Shaping a minibinder against an oxepin-CoA hydrolase

An arginine sits in a loop of our target, with a long arm to pack against and a charged tip that can form either salt bridges or hydrogen bonds. Nearby lie a partly hydrophobic helix and a loop dotted with prolines. The protein is oxepin-CoA hydrolase / 3-oxo-5,6-dehydrosuberyl-CoA semialdehyde dehydrogenase from Cyclobacteriaceae, or possibly one domain of it.

Here is the target: MTSVEIAEKIQNLNSEQKPLFGRMSPQHMLEHLTITVKLSTGRIKIPEFSPSEKQLEMKRLLLDTEMDFPKGIKAPNDIGDLPELRHPNLDIAKEKLVQSLEEFEEKYKQKPDFKAIHPRFGYLNQEEWLRFHAKHFKNHFSQFGI

And here is the 66-residue starting minibinder: MNLSKPVAEALAKALRRRPDIFEVERIGDGKFRIRAAPGANKQYALLYMLVVADDIERYRAGLPVN

The two are predicted to dock like this:
């Protein structure tokens, strides 16, 4: 999954489009994905932790099998206020996502052994982050039929 | 799974919303038996449950969920 492929997939996304499931607007979705890519490059850092046995099993199921993210998880009613949008409009959010993916490609070209903390799975290497991003993007893109 | 009582109760409540995926049986105070529903994919049910439980634990600890 390349920055060029992602740019093509999002180019016709429009700000008025409603999700097929979940509550995110298109801009919330792109900004969420951008934050996650910035975690994988170290632009955004979180404290180190040791993943629990449950988190390691989630990692195995998601990263080491063909299984996709579960769609439309119905967590308890008190989870998931949407964050405030960080960018003035969707077009800028598209540009920032593509830029973050270009930075991911360059980061791991320059530092192939780099690892970054995933908030659920602990340190991931490049291959693990690529597998995560592929499934994470696929799930969120499916919210908008793309 | 070794969950605190409040997390176990919240998890059971959430999973009961998906009877197509889960069978949820109370077997004690704050204790539940959770199984994949007949015909449901067992690995999918396991992943679903683990994600929900982790989201509940993170929410109760004041950590981000997604």
């Amino acid at each position: 999954m390349t920055s060029v492929e992602i740019a093509e997939k999002i180019q016709n996304l429009n700000s008025e489009q409603k999700p097929l499931f979940g509550r995110m607007s298109p801009q919330h979705m792109l900004e969420h994905l951008t934050i996650t890519v910035k975690l994988s490059t170290g632009r955004i850092k979180i404290p180190e932790f040791s993943p629990s046995e449950k988190q390691l099993e989630m990692k195995r199921l998601l990263l080491d099998t063909e299984m996709d993210f579960p769609k439309g998880i119905k967590a308890p009613n008190d989870i998931g206020d949407l964050p405030e949008l960080r960018h003035p409009n969707l077009d800028i959010a598209k540009e920032k996502l593509v830029q973050s993916l270009e930075e991911f490609e360059e980061k791991y070209k320059q530092k192939p052994d780099f690892k970054a903390i995933h908030p659920r799975f602990g340190y991931l290497n490049q291959e693990e982050w690529l597998r995560f991003h592929a499934k994470h993007f696929k799930n969120h893109f499916s919210q908008f039929g793309i | 799974m070794n969950l605190s009582k409040p997390v176990a109760e919240a998890l059971a409540k959430a999973l009961r919303r998906r009877p197509d995926i889960f069978e949820v049986e109370r077997i004690g105070d704050g204790k539940f038996r959770i199984r994949a529903a007949p015909g449901a994919n067992k690995q999918y049910a396991l992943l679903y449950m683990l994600v929900v439980a982790d989201d509940i634990e993170r929410y109760r600890a004041g950590l981000p969920v997604n």

Every structure and every effect on binding that follows was a computed prediction, and none was measured. The starting binder had no reliable placement on the target. It was our first working design, and a round's mutations were carried forward only if they improved on the working design.

Round one made A10K in the binder's first helix, and Q43F and D55E in its second, with no known contacts to lose. Probably, the prediction said, these left the binder holding less tightly. It still had no dependable position, so contacts could not explain why.

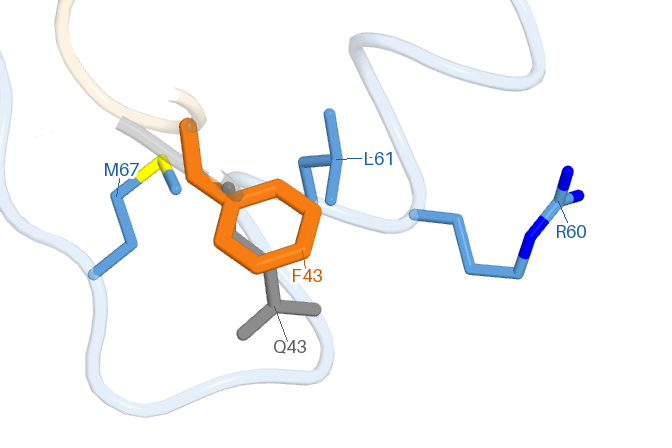
Binder mutation Q43F, with the old side chain gray, the new one orange, and target residues R60, L61 and M67 blue. Here and below, any dashes link polar atoms that lie close in one sampled model; only those that persist from model to model count as bonds in the text.

Round two combined L3S, in a binder loop, with Y44F and Y48W, which removed a hydroxyl and enlarged a ring on the second helix. The computed verdict was a loss. Neither version could be placed well enough to suggest a cause.

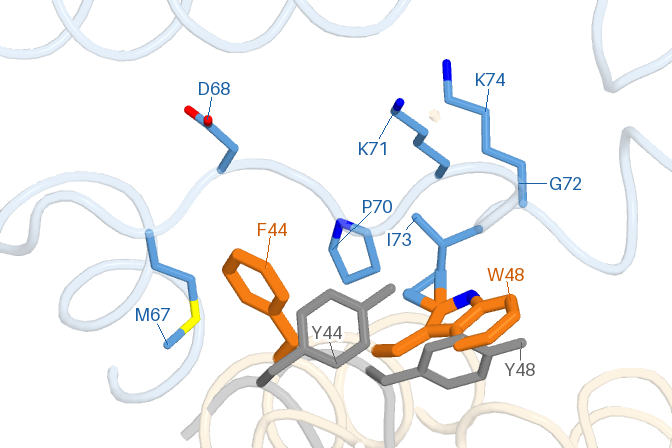
Y48W and Y44F, with target residues including M67, P70 and I73.

Round three tried Y44F, L50W and D54E, all on the second helix. Predicted binding afterward was reduced, tentatively. A bulkier hydrophobic residue and a longer acid had left the binder's position unresolved.

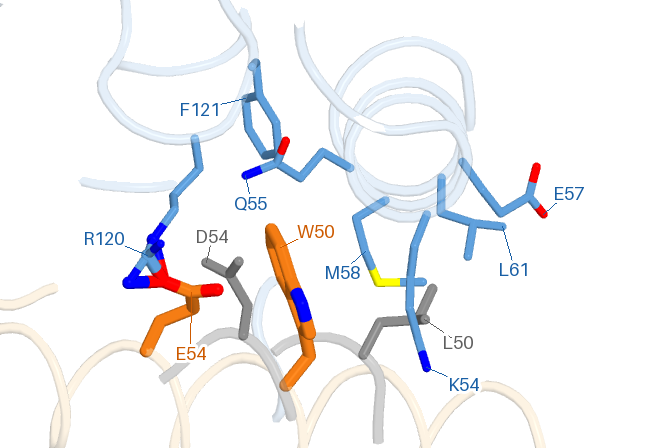
L50W and D54E, with target residues including K54, M58 and R120.

Round four returned to Y44F and Y48W, adding I56K, a positive charge in place of a hydrophobic side chain. This probably loosened the modelled binding, again without trustworthy contacts to interpret.

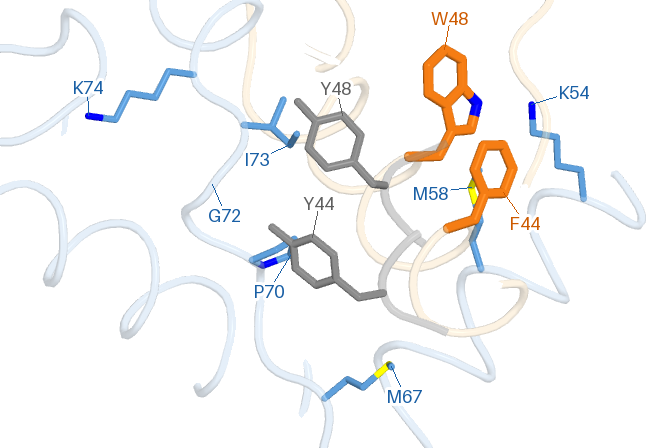
Y48W and Y44F, with target residues including M58, P70 and I73.

Round five put a more flexible chain on the second helix with L47M, and traded a ring for a charge with Y59R. The predicted verdict was a loss, with the placement as uncertain as before.

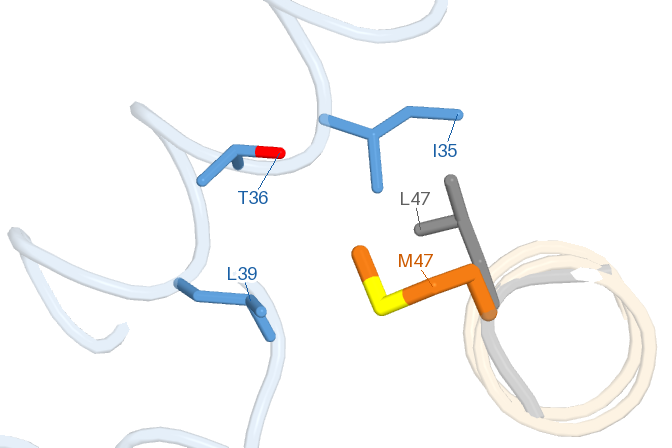
L47M, with the old binder laid onto the new pose, beside target residues I35, T36 and L39.

Round six reversed a charge on the first helix with R17E and lengthened a side chain on the second with V51M. Computed binding improved, tentatively, and this became the working design. The binder now had a defined position, with its M51 lying against the target's M58, F69, P70 and I73, while its E17 only grazed the target's K74. Methionine plausibly reached a hydrophobic patch that valine was too short for, although the charge reversal may also have helped.

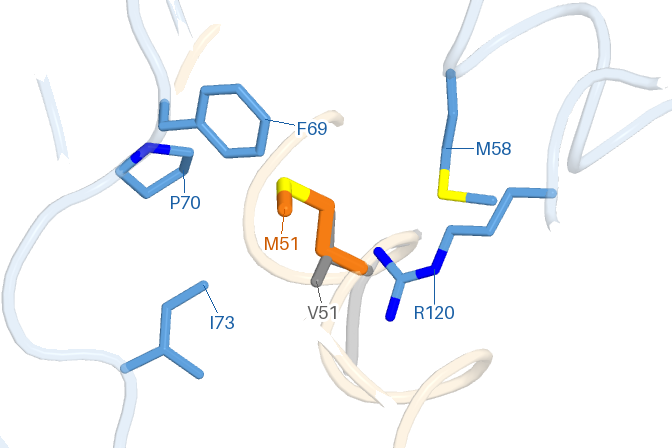
V51M, with target residues M58, F69, P70, I73 and R120.

Round seven made Y44F, I56L and R58K on the second helix. The tyrosine had rested on the target's M67 and P70, and the isoleucine on its P76. The arginine had hydrogen-bonded to the backbone of target P119, close to the like charge of R120, the target arginine we began with. Probably, by the prediction, the binder now held less tightly. Its placement became uncertain, suggesting that at least one of these conservative swaps had removed a useful detail of shape or bonding.

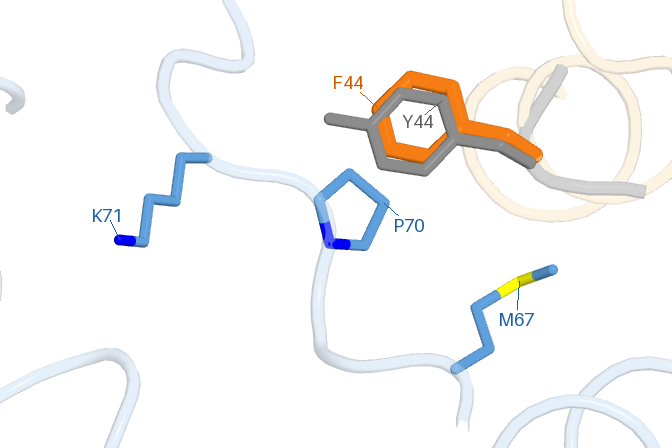
Y44F, with target residues M67, P70 and K71.

Round eight paired Q43R with M51V. The glutamine had touched the target's L61, and the methionine had covered the patch around its F69. The computed verdict was a loss, and the binder no longer settled in a clear position. That fitted the idea that binder position 51 needed reach, though a new charge beside a leucine could also have hurt.

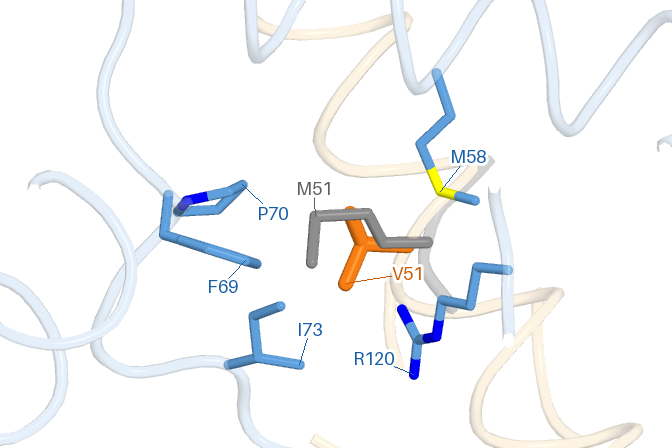
M51V, with target residues M58, F69, P70, I73 and R120.

Round nine tried Q43L, at the same contact with target L61, and L50V, shortening a leucine that had lain along the target's K54, E57 and M58. Predicted binding was sharply reduced, with no reliable placement left. Valine is shorter than leucine and less comfortable in a helix, and either might have mattered, but its effect could not be separated from that of Q43L.

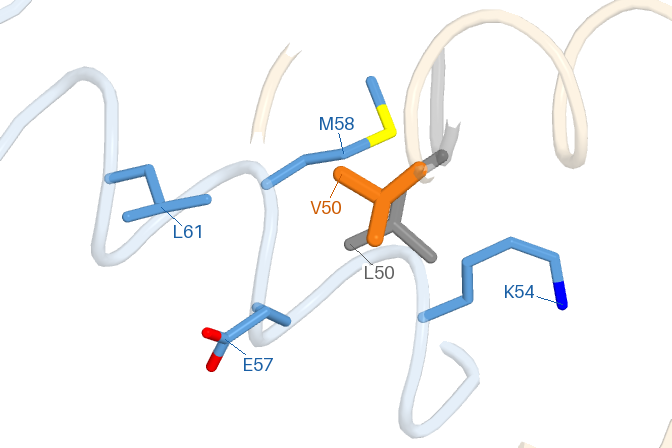
L50V, with target residues K54, E57, M58 and L61.

Round ten made V52A and D55N on the second helix. The valine had just brushed the target's I73, and the aspartate had formed a salt bridge with its R120. These mutations probably tightened the modelled binding, and both were kept. The alanine still brushed I73, while the asparagine hydrogen-bonded to R120. Perhaps a neutral amide cost less to strip of water than a charged acid did, or perhaps alanine steadied the helix.

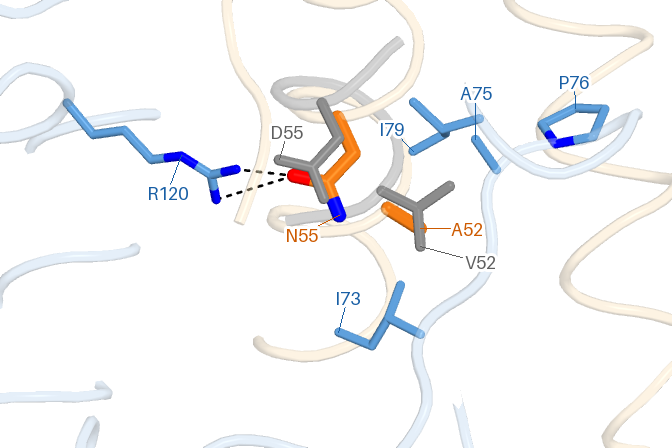
D55N and V52A, with target residues I73, A75, P76, I79 and R120.

Round eleven combined L47W with N55D. The leucine had nestled among the target's M58, L61, M67 and P70, and the asparagine had bonded to its R120. The predicted verdict was a heavy loss, and the binder's position became unclear. Since an aspartate at binder position 55 had allowed a defined complex earlier, the likelier cause was a tryptophan too large for the leucine's space.

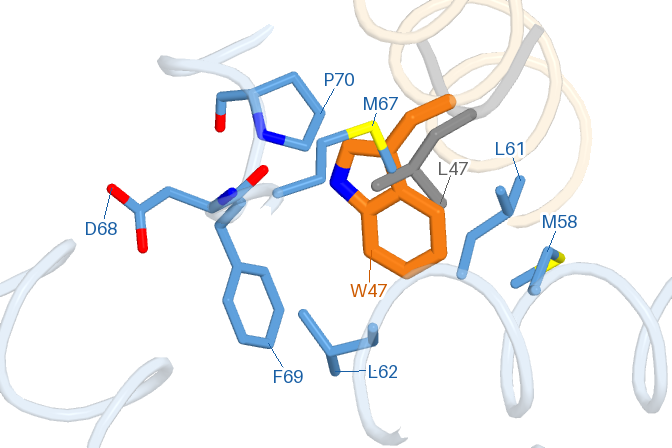
L47W, with target residues including M58, L61, M67 and P70.

Round twelve made A10V, Y48V and Y59T. Binder A10 had skimmed target P76, binder Y48 had lain on target P70 and I73, and binder Y59 had met target I79. Computed binding was about unchanged, tentatively, so the working design stayed. The new V10 pressed against P76 and V48 kept both of the tyrosine's partners, but T59 had no steady contact. Elsewhere, binder R18 picked up target I73 as M51 lost it, and binder D54 stopped packing against target R120. Gains and losses may have cancelled, and the ring at position 48 seemed dispensable in this combination.

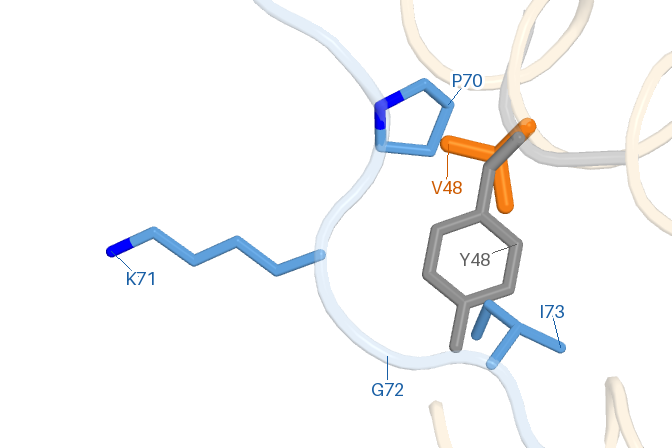
Y48V, with target residues P70, K71, G72 and I73.

Round thirteen paired R18E, at a loop residue that had grazed the target's K71, with L47V, at the leucine among its M58, L61, M67 and P70. Probably, the prediction said, the binder held far less tightly. Yet the new glutamate made a salt bridge with target K74, and binder A14 gained target A75. The valine exchanged target M58 for L62, while binder Y44, M51 and D54 lost their packing against target M67, F69 and R120, respectively. A salt bridge at the edge apparently could not make up for disturbed packing along the second helix.

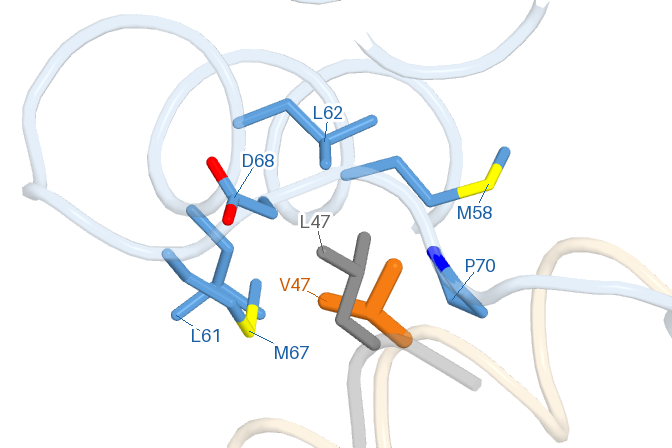
L47V, with target residues including M58, L61, L62 and M67.

Round fourteen made K13E on the first helix, with A53V and D54N on the second. Neither the lysine nor the alanine had touched the target steadily, while the aspartate had lain against its M58 and R120 and formed a salt bridge with the latter. The computed verdict was a gain, and all three entered the working design. Binder E13 hydrogen-bonded to target N77, V53 still lacked a steady partner, and N54 kept the aspartate's packing with a hydrogen bond in place of the bridge. Binder A14 also met target A75, N55 bonded to that alanine's backbone, and binder R58 packed against target R120. A neutral amide again seemed to suit this arginine, though the added grip on the target's loop could equally have explained the gain.

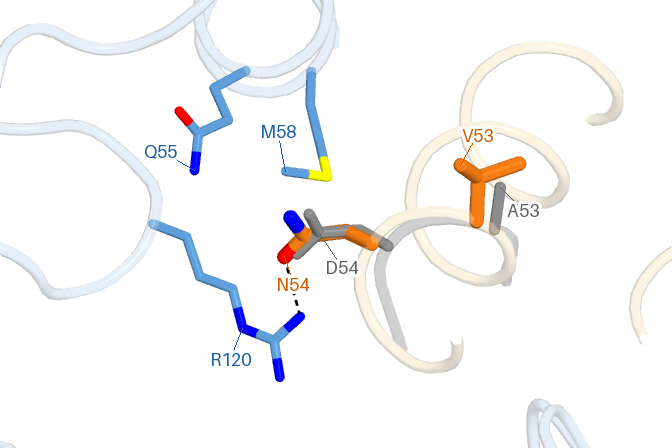
D54N and A53V, with target residues Q55, M58 and R120.

Round fifteen tried L3F, E13F and L47V. Binder L3 had no lasting contact, E13 had bonded to target N77, and L47 had occupied its usual hydrophobic niche. Predicted binding was greatly reduced. The binder shifted, with F3 still unengaged, F13 on target A75 and P76, and V47 adding target L62 to the leucine's partners. Binder A10, E17 and Y59 gained contacts, but A14 and N55 lost target A75, and Q43 lost target M67. The new packing may have been a poor exchange for the lost hydrogen bonds and leucine's fit.

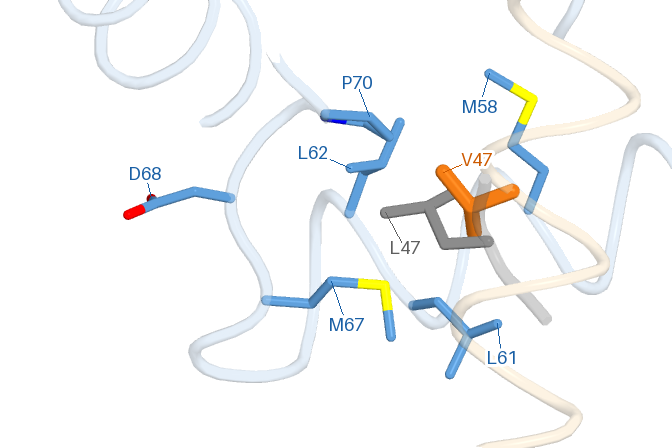
L47V, with target residues including M58, L62, M67 and P70.

Round sixteen paired L50V with N66T, at the binder's tail. The leucine had lain along the target's K54, E57 and M58, and the asparagine against its M24. This probably left the modelled binding much weaker, and no dependable placement remained. L50V had now fared badly with two different companions, which pointed toward the valine without isolating it.

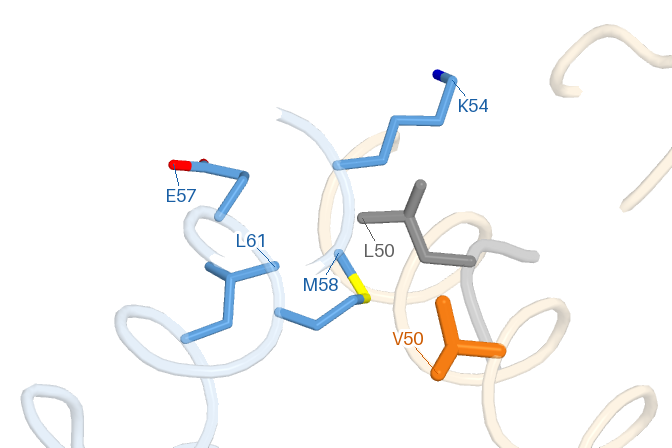
L50V, with target residues K54, E57, M58 and L61.

Round seventeen made Q43E, Y44W and M51F. The glutamine had touched the target's L61 and M67, the tyrosine its M67 and P70, and the methionine its M58, F69, P70 and I73. The predicted verdict was a large loss, and the binder could no longer be placed reliably. A rigid ring may not have fitted where methionine could bend, though the added charge and the tryptophan were suspects too.

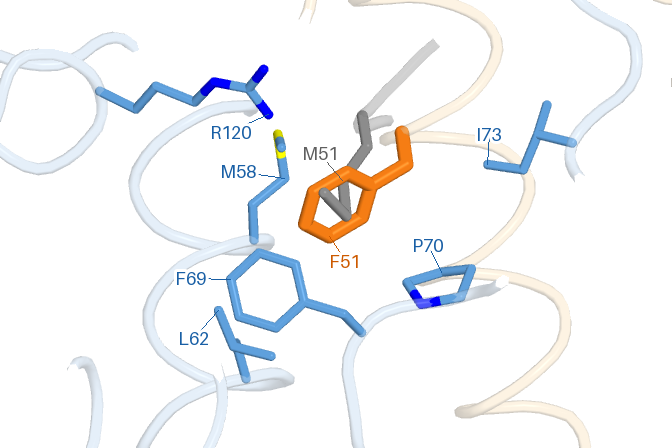
M51F, with target residues including M58, F69, P70 and I73.

The best design overall came from round fourteen and carried K13E, R17E, V51M, V52A, A53V, D54N and D55N. It was predicted to bind far better than the start, with an interface modelled confidently.

Here is its sequence: MNLSKPVAEALAEALRERPDIFEVERIGDGKFRIRAAPGANKQYALLYMLMAVNNIERYRAGLPVN

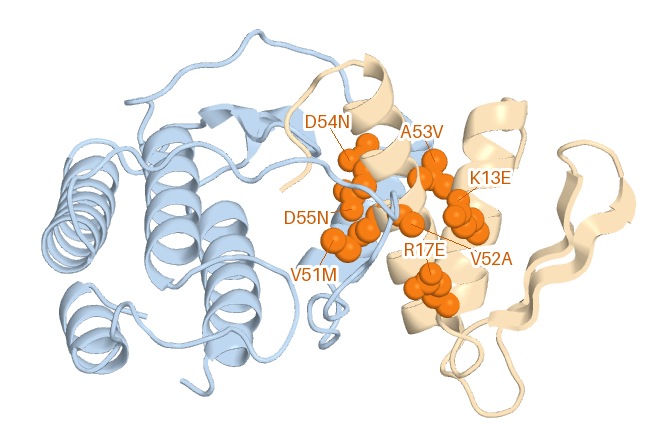
The whole final complex, with the target pale blue, the binder pale orange, and side chains that differ from the start as orange spheres.

So what did this target want? The predictions favored a helix with medium-sized hydrophobic side chains at its center: binder L47 among target M58, L61, M67 and P70, binder L50 along the target's helix, and a long, flexible M51 reaching target F69 and I73. Binder Q43 and Y44 flanked that center, and no round that changed either brought a gain. Opposite target R120, the favored design offered neutral hydrogen-bonding asparagines at binder positions 54 and 55. Binder E13, A14, I56 and Y59 held the target's loop from A75 to I79, through a hydrogen bond and hydrophobic packing.

The predictions argued against valine or a large aromatic ring at binder positions 47, 50 and 51, and against trading central packing for contacts at the edge. Because the mutations always came in groups, each preference for a single position remains an inference.